# Reading a nanobody interface on an Hpt domain

What is the target? It is an Hpt domain-containing protein from Desulfobacterales, and the sequence shown may be one domain of it. Hpt domains typically relay phosphoryl groups in bacterial signalling. The binder is a nanobody. Every structure and outcome here is computed, so read each one as a model's expectation, not a laboratory result.

Target sequence: MTDTKNKKEMGQPVFDYEDFLDRIDGDVVLLKEVIEIFLKDTPVLMADLYSAIKSGDTEAVERAAHTLKGATANISAKRMQSLSQHIQLALKEDDVTGLESFIGHFKENFKKLDQVLRDYLV

Starting nanobody: EVQLVESGGGLVQPGGSLRLSCAASDYTSSINAMGWYRQAPGKGREFVAAILSDGFTDYADSVKGRFTISRDNSKNTVYLQMNSLRAEDTAVYYCAAAKDILDEVDYWGQGTQVTVSS

Computed backbone of the complex, before any changes:
């Protein structure tokens, strides 16, 4: 009954366009430029994270998660920002079980984020 | 069809606490994501918190550190512990459920009113 009035994906938005645009004072040209840079750079950051998780190198995991948290926060990609922060919190509490399952969450969310961001480049 | 029933809303003073509950009834075997949204008068629904079956939690920035979401999988129930409440937390709080992390919300509860007022 009520679900058709408020179609929302579960969780924070994949990309918070209004928040990002507001932070750059409505500059759509700059928005597109920053999105292009993000899409170019982020696959390498994600590969670094995945490799670090699979190798068990917790210092490398922390560095990669920290960098991804910053990059995703910069464009208001709030869901991936939260996933990145979750990894940092898990490392801080020495609770590293299940980190490999989070690779799936990152891949699925980046695929969705990539699609959404490219719609703004047209 | 899944039904979501919220409870625990009420009137509290600023700085107070409330604990919301949301029980999912009937068919819940495919629901992996549950959470809370809220809607203040004249505003759209905004995300508050979510929890997945694998333990991932997500919070809106405005509630981090004050609200805690938890889940009892044996009862298909989620809880929202709301501490250090502020006037801006006043809203109708809606339970939400989805099949998975990337899916649209499939089910909404009817809402429970939380009012923070001195």
């Amino acid at each position: 009954m009520t679900d058709t009035k408020n179609k929302k994906e579960m969780g924070q938005p994949v990309f918070d366009y209004e928040d990002f645009l507001d932070r750059i004072d409505g500059d759509v040209v700059l928005l597109k430029e920053v999105i292009e840079i993000f899409l170019k750079d982020t696959p390498v950051l994600m590969a670094d994270l995945y490799s670090a998780i699979k190798s068990g190198d917790t210092e490398a995991v922390e560095r990669a998660a920290h960098t991804l948290k910053g990059a995703t926060a910069n464009i208001s990609a709030k869901r991936m920002q939260s996933l990145s922060q979750h990894i940092q919190l898990a490392l801080k509490e020495d609770d590293v079980t299940g980190l490999e399952s989070f690779i799936g969450h990152f891949k699925e969310n980046f695929k969705k984020l990539d699609q959404v961001l490219r719609d703004y480049l047209v | 069809e899944v039904q979501l029933v919220e409870s625990g809303g009420g009137l509290v003073q600023p700085g107070g606490s409330l604990r919301l509950s949301c029980a999912a009834s009937d068919y819940t075997s495919s629901i992996n994501a549950m959470g809370w949204y809220r809607q203040a008068p004249g505003k759209g629904r905004e995300f508050v918190a979510a929890i997945l079956s694998d333990g991932f939690t997500d919070y809106a920035d405005s509630v981090k550190g004050r609200f805690t979401i938890s889940r009892d999988n044996s009862k298909n129930t989620v809880y929202l512990q709301m501490n250090s409440l502020r006037a801006e937390d006043t809203a109708v709080y809606y339970c939400a459920a989805a099949k998975d992390i990337l899916d649209e919300v499939d089910y909404w509860g009817q809402g429970t009113q939380v009012t923070v007022s001195s």

Where does the nanobody sit? Both chains are numbered sequentially as shown. On the target, the site joins the loop from Lys7 to Gln12 with helical residues including Arg79, Leu83, His86 and Glu108. The binder's CDR3 runs beside the loop, forming backbone pairs with target Lys8 and Met10. Its CDR2 reaches Gln12 and the helices, while framework residues Tyr37, Arg45, Phe47 and Trp108 hold the loop's near end. This starting design is the first current lead.

## CDR3 against the loop and helices

What happens when A33P, Y59R and E104D arrive together? In the binder, Ala33 (CDR1) lightly touches target Met10, Tyr59 (CDR2) bonds to Gln12 through its backbone, and Glu104 (CDR3) skirts Lys7, Lys8 and Glu9. The trio is a poorer predicted binder, so the current lead stays. The model gives no reliable placement for the variant, so its contacts cannot explain the drop or show which mutation matters.

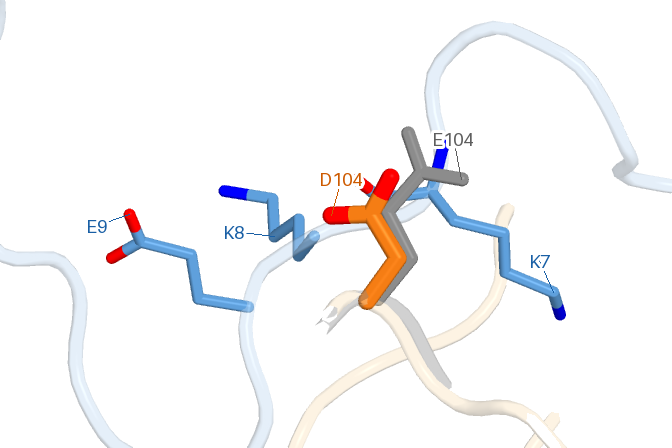
E104D with target residues Lys7, Lys8 and Glu9; the old side chain is gray, the new one orange and the target blue. Here and below, any dashes link polar atoms that lie close in one sampled model; the text follows the consensus of the predictions, so the two can differ.

What does L102F do in the middle of CDR3? Leu102 lies against target Glu108. The mutation is predicted to be very helpful and becomes the current lead. Phe102 now reaches Gly11, Arg79 and Leu83, and its backbone pairs with Met10; neighbouring Ile101 also gains contact with Met10. The larger aromatic side chain probably covers more of the target than leucine did.

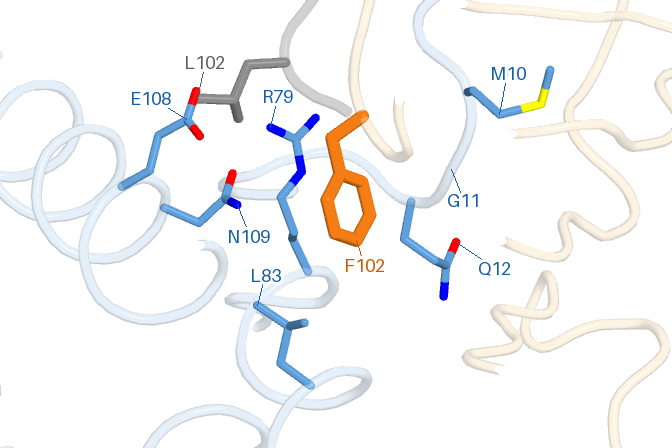
L102F beside target residues including Met10, Gly11, Arg79, Leu83 and Glu108.

And if that residue becomes asparagine, F102N? Phe102 brings the packing and Met10 backbone pairing just described. Predicted affinity falls sharply, and the phenylalanine stays. Asn102 makes only loose contact with Glu9, Glu108, Asn109 and Lys112, and the backbone pairing is gone. A small polar side chain is likely a poor replacement for phenylalanine's nonpolar contact.

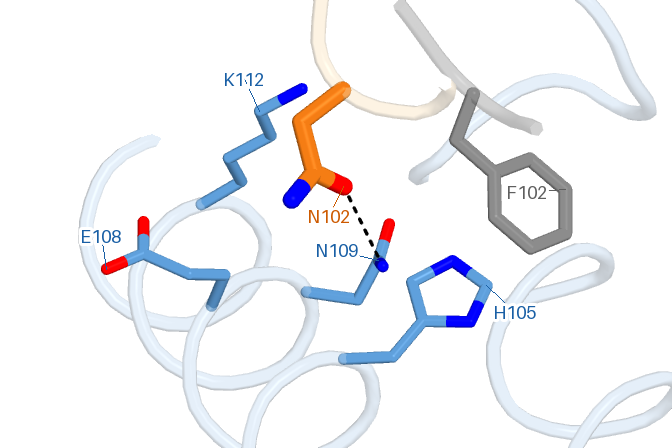
F102N, with the old binder laid onto the new pose, near target residues His105, Glu108, Asn109 and Lys112.

Can M34L, D100W and F102G work as a set? Met34 (CDR1) grazes target Met10, Asp100 (CDR3) hydrogen-bonds to His105, and Phe102 has the contacts above. The set is a better predicted binder, and all three mutations carry forward. Trp100 now lies against Leu83, Phe102 and His105 of the target. Gly102 keeps the Met10 backbone pairing and adds a backbone bond to Lys112. Elsewhere, Ala33 settles against Met10, Tyr37 bonds to the backbone of Gly11 and Asp54 bonds to His86, while Asp58 loses its bond to the backbone of Gln12. Tryptophan's broad aromatic surface may make up for the lost phenylalanine, but this round cannot divide the credit.

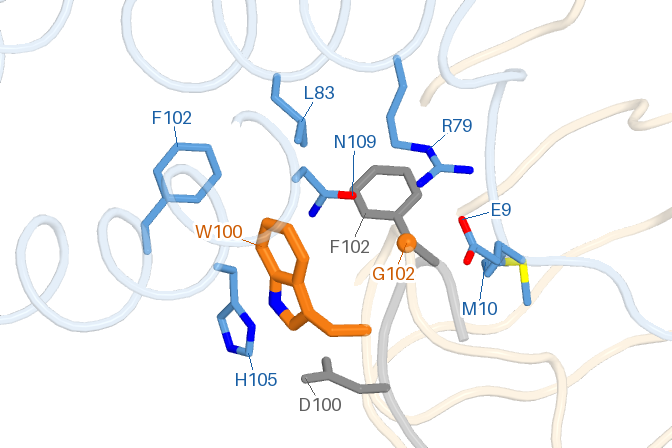
F102G and D100W with target residues including Met10, Leu83, Phe102 and His105.

What if L34M, W100S and I101F are combined? Leu34 lightly touches target Met10, and Trp100 has the helix contacts just gained. Ile101 (CDR3) lies against Met10, Arg79 and Leu83, with a backbone bond to Asn109. The combination is expected to be a weaker binder and is not kept. Met34 sits much as leucine did, Ser100 has only slight contact with Met10 and His105, and Phe101 loses Arg79 while its backbone bond moves to His105. Serine is too small to replace tryptophan's packing, though whether that causes the drop is unresolved.

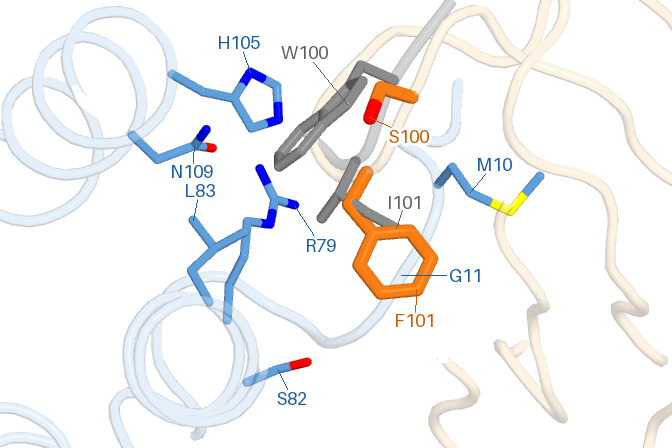
I101F and W100S with target residues including Met10, Arg79, Leu83 and His105.

## CDR2 and the edges of CDR3

How does F56L fare in CDR2? Phe56 rests against target His86. Predicted binding is reduced, and phenylalanine stays. Leu56 still rests against His86, so the listed contacts do not account for the change; losing the aromatic ring is one possible reason.

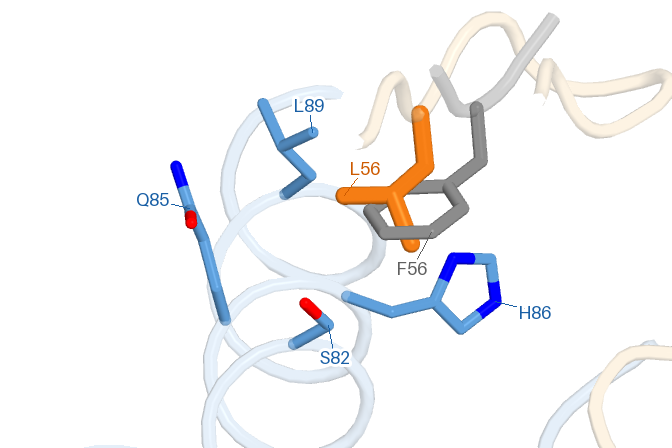
F56L near target residues Ser82, Gln85, His86 and Leu89.

Does the charge at the edge of CDR3 matter in E104H? Glu104 has only slight contact with target Lys7, Lys8 and Glu9. Predicted affinity is essentially unchanged, so the current lead stays as it is. His104 hovers near the same three residues, and such a light contact probably leaves the side chain little influence.

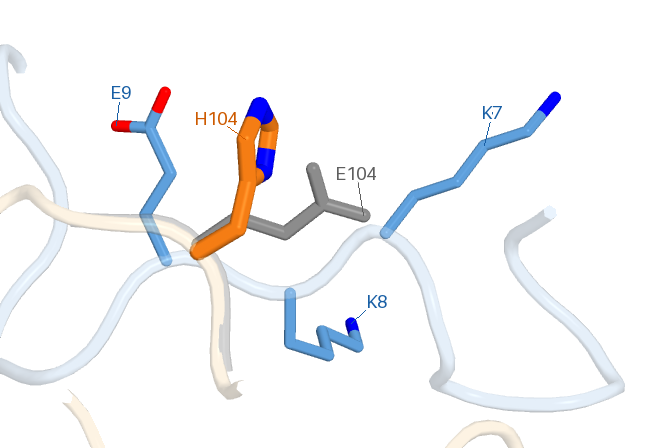
E104H beside target residues Lys7, Lys8 and Glu9.

What follows from F56L, G102W and V105L together? Phe56 touches target His86. Gly102 makes its backbone bonds to Met10 and Lys112, and Val105 (CDR3) pairs with Lys8 through its backbone while touching Lys8 and Met10. The trio is a far poorer predicted binder and is dropped. No dependable pose is available to compare. Tryptophan adds great bulk where glycine has no side chain, which may contribute, but the round cannot separate the three effects.

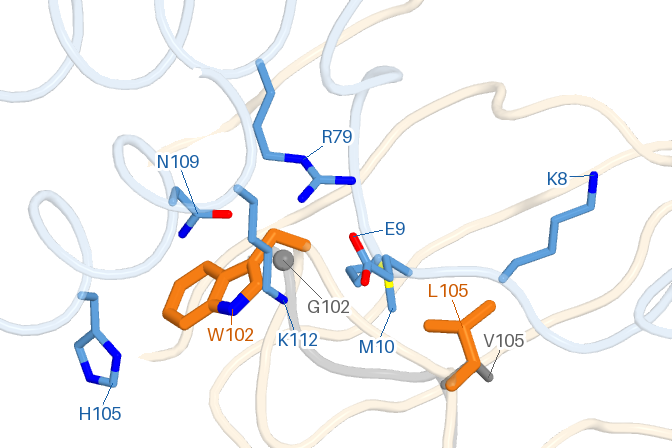
G102W and V105L, with the variant laid onto the earlier design's pose, near target residues including Lys8, Met10, Asn109 and Lys112.

Is there room for A50V in CDR2? Ala50 lies against target Met10. The mutation is predicted to be helpful, and Val50 joins the current lead. Valine keeps the Met10 contact. Trp100 now touches His86 instead of Leu83, and Ile101 loses its backbone bond to Asn109. Valine's slightly larger nonpolar side chain may suit Met10 better.

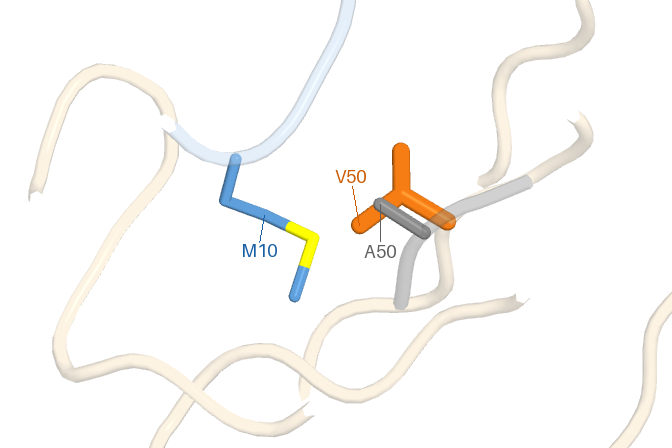
A50V facing target residue Met10.

## CDR1 beneath Met10

What does G35L change in CDR1? Gly35 comes only lightly near target Met10. Predicted binding is greatly reduced, and the glycine stays. The variant has no trustworthy pose, so new contacts cannot be read; crowding by leucine's much larger side chain is a plausible cause.

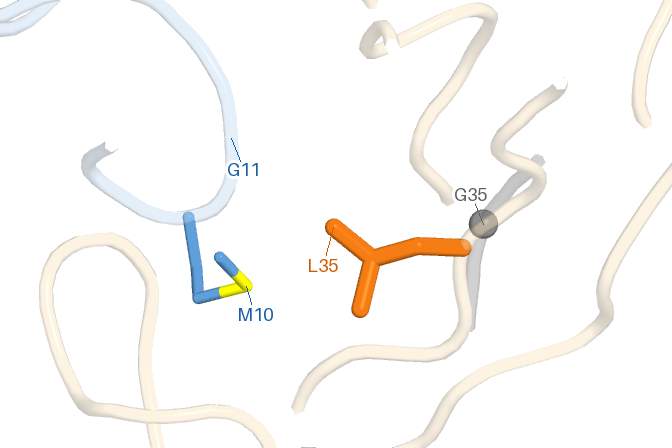
G35L near target residues Met10 and Gly11.

What about G35S, G55R and D103G in one step? Gly35 is near target Met10, Gly55 (CDR2) brushes Leu89, and Asp103 (CDR3) pairs with Met10 through its backbone while its negative charge lies close to that of Glu108. The set is a poorer predicted binder, leaving the current lead in place. Ser35 now rests on Met10, Arg55 finds no lasting partner, Gly103 keeps the backbone pairing, and Ile101 regains its bond to Asn109. These contacts do not explain the loss, and no single mutation can be blamed.

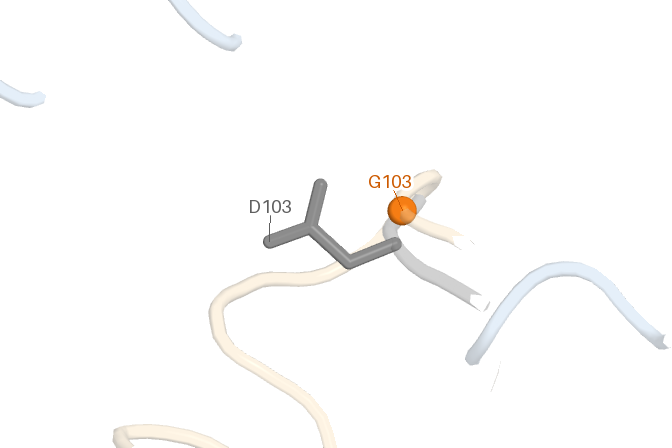
D103G, with no target residue close enough to be drawn.

## The tip of CDR3 and its neighbours

Does W100F alter the contact at the tip of CDR3? Trp100 lies against target His86, Phe102 and His105. Predicted binding is about the same, so tryptophan remains. Phe100 keeps His86 and His105 but loses Phe102; retaining an aromatic ring may be enough here.

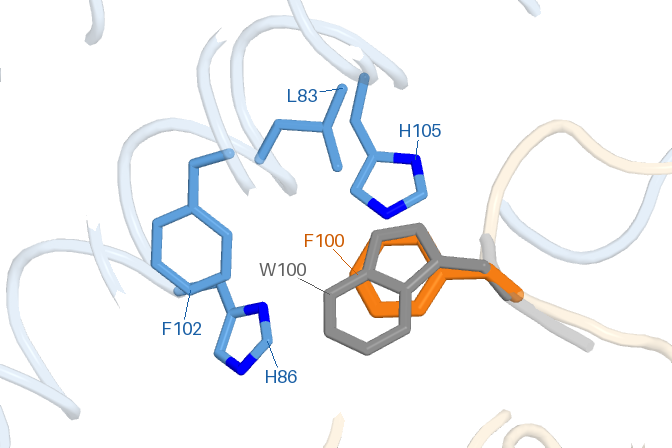
W100F among target residues Leu83, His86, Phe102 and His105.

And W100E, which puts a charge there? The same three target residues surround Trp100. This mutation is predicted to be harmless, though it brings no gain and is not adopted. Glu100 touches only His105, while Ile101 gains a backbone bond to His105 and loses Arg79. The contacts do not explain why so little changes; the position may simply be tolerant.

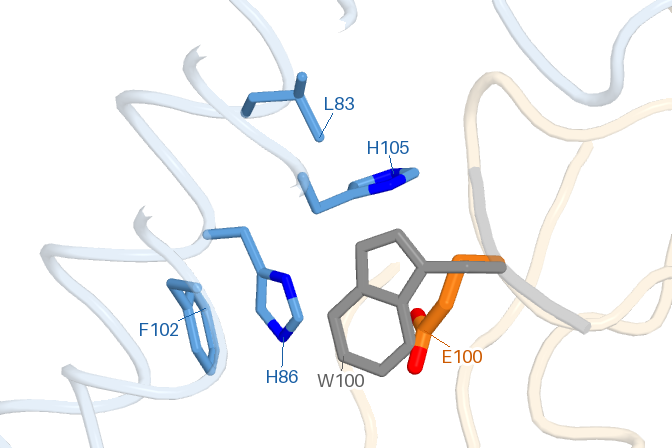
W100E among target residues Leu83, His86, Phe102 and His105.

Can CDR1 take a charge through L34D? Leu34 makes slight contact with target Met10. Predicted affinity neither rises nor falls noticeably, and leucine is retained. Asp34 touches Met10 just as lightly, while Trp100 adds contact with Leu83. So slight a contact probably gives this side chain little weight.

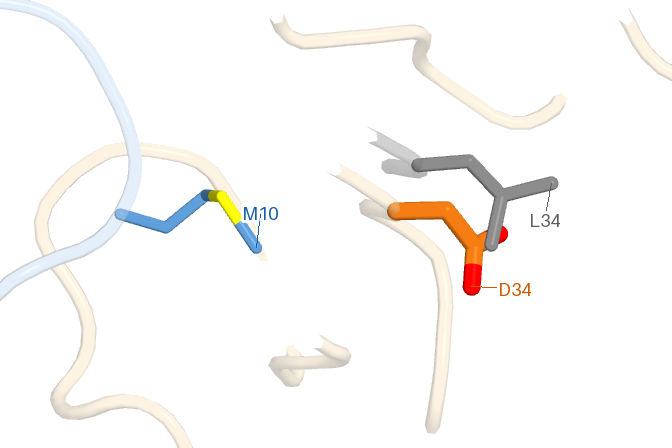
L34D near target residue Met10.

How does F56E behave in CDR2? In the current lead, Phe56 rests against target Gln85, His86 and Leu89. The mutation is predicted to be very harmful, and phenylalanine stays. Glu56 hydrogen-bonds to His86 and still touches Leu89, but loses Gln85. Ala96 gains Met10, while Ile101 gains a backbone bond to His105 and loses Arg79. A charged side chain is probably a poor match for nonpolar Leu89, even with the new bond.

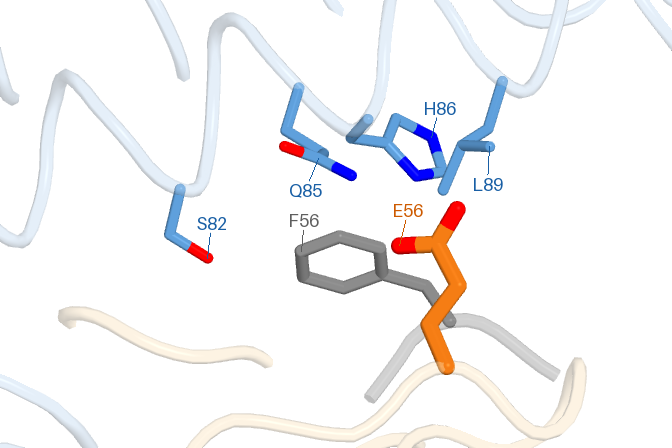
F56E near target residues Ser82, Gln85, His86 and Leu89.

What if D103S removes the negative charge near target Glu108? Asp103 also pairs with Met10 through its backbone. Predicted binding is unchanged to any meaningful degree, and aspartate remains. Ser103 keeps the pairing, which relies on backbone rather than side chain and may explain the tolerance.

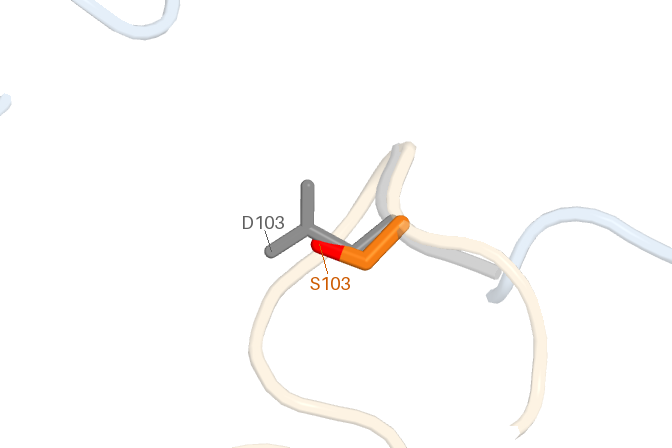
D103S, with no target residue close enough to be drawn.

What happens with D58Y, Y59Q and G102Q together? Asp58 (CDR2) hydrogen-bonds to target Gln12 and Ser82, Tyr59 bonds to Gln12 through its backbone, and Gly102 bonds to Met10 and Lys112 through its own. The trio is expected to be a much weaker binder and is set aside. Its pose is too uncertain to read. Losing aspartate's charge and polar contacts may hurt, but the mutations are not separated.

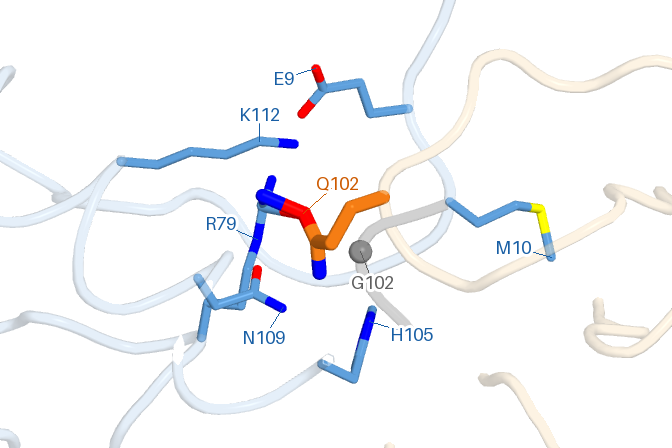
G102Q with target residues including Met10, His105, Asn109 and Lys112.

Does G102Y restore useful contact in CDR3? Gly102 has no side chain to offer, only its backbone bonds to target Met10 and Lys112. Predicted affinity falls steeply, and glycine stays. Tyr102 keeps the Met10 pairing, touches Gly11, Arg79 and Leu83, and hydrogen-bonds to Ser82. Yet the Lys112 bond disappears, Trp100 loses Phe102, and Ile101 loses Arg79 and Leu83. Tyrosine's bulk probably disturbs its neighbours.

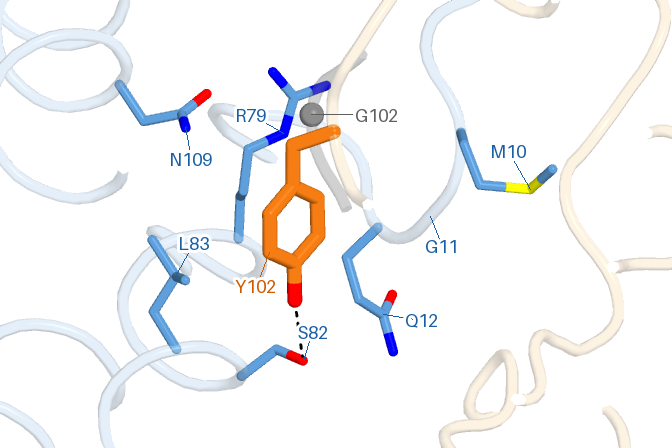
G102Y with target residues including Met10, Gly11, Arg79, Ser82 and Leu83.

## What this target wants from a binder

Which design stands at the end? The overall best carries M34L, A50V, D100W and L102G relative to the start, and is a far better predicted binder than the starting design.

Best design: EVQLVESGGGLVQPGGSLRLSCAASDYTSSINALGWYRQAPGKGREFVAVILSDGFTDYADSVKGRFTISRDNSKNTVYLQMNSLRAEDTAVYYCAAAKWIGDEVDYWGQGTQVTVSS

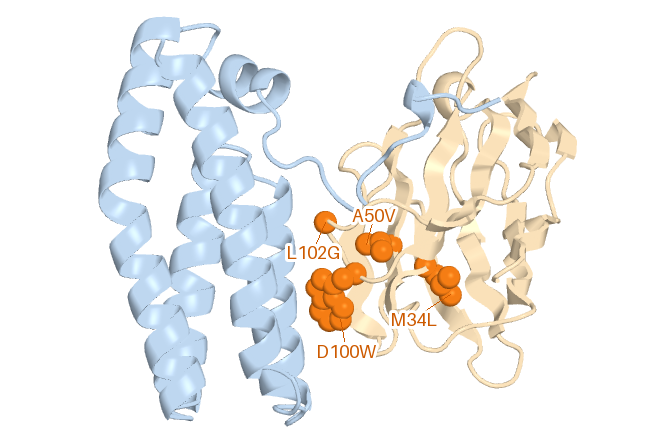
The whole final complex, with the target pale blue, the binder pale orange and the side chains that differ from the start shown as orange spheres.

Which positions carry the interface? The predictions favor a CDR3 whose backbone pairs with target Lys8 and Met10, framed by Tyr37, Arg45, Phe47 and Trp108, which were never varied. Position 56 wants an aromatic side chain against His86 and Leu89: leucine is worse and glutamate far worse. Position 50 favors a compact nonpolar residue on Met10, with valine ahead of alanine.

What should be avoided? At position 35, leucine's bulk is strongly disfavored; serine appears only in a losing group. Position 102 depends on its surroundings. Phenylalanine beats leucine early on, but once Trp100 and Leu34 are present, glycine is favored over tyrosine. Tryptophan and glutamine fail there only in company, so their own effects stay open.

Where is there freedom? Position 100 accepts tryptophan, phenylalanine or glutamate with little predicted change, and single mutations at 34, 103 and 104 are also tolerated. Asp58, Tyr59, Ile101 and Val105 make contacts worth keeping, but they were changed only in groups, so their individual importance remains uncertain.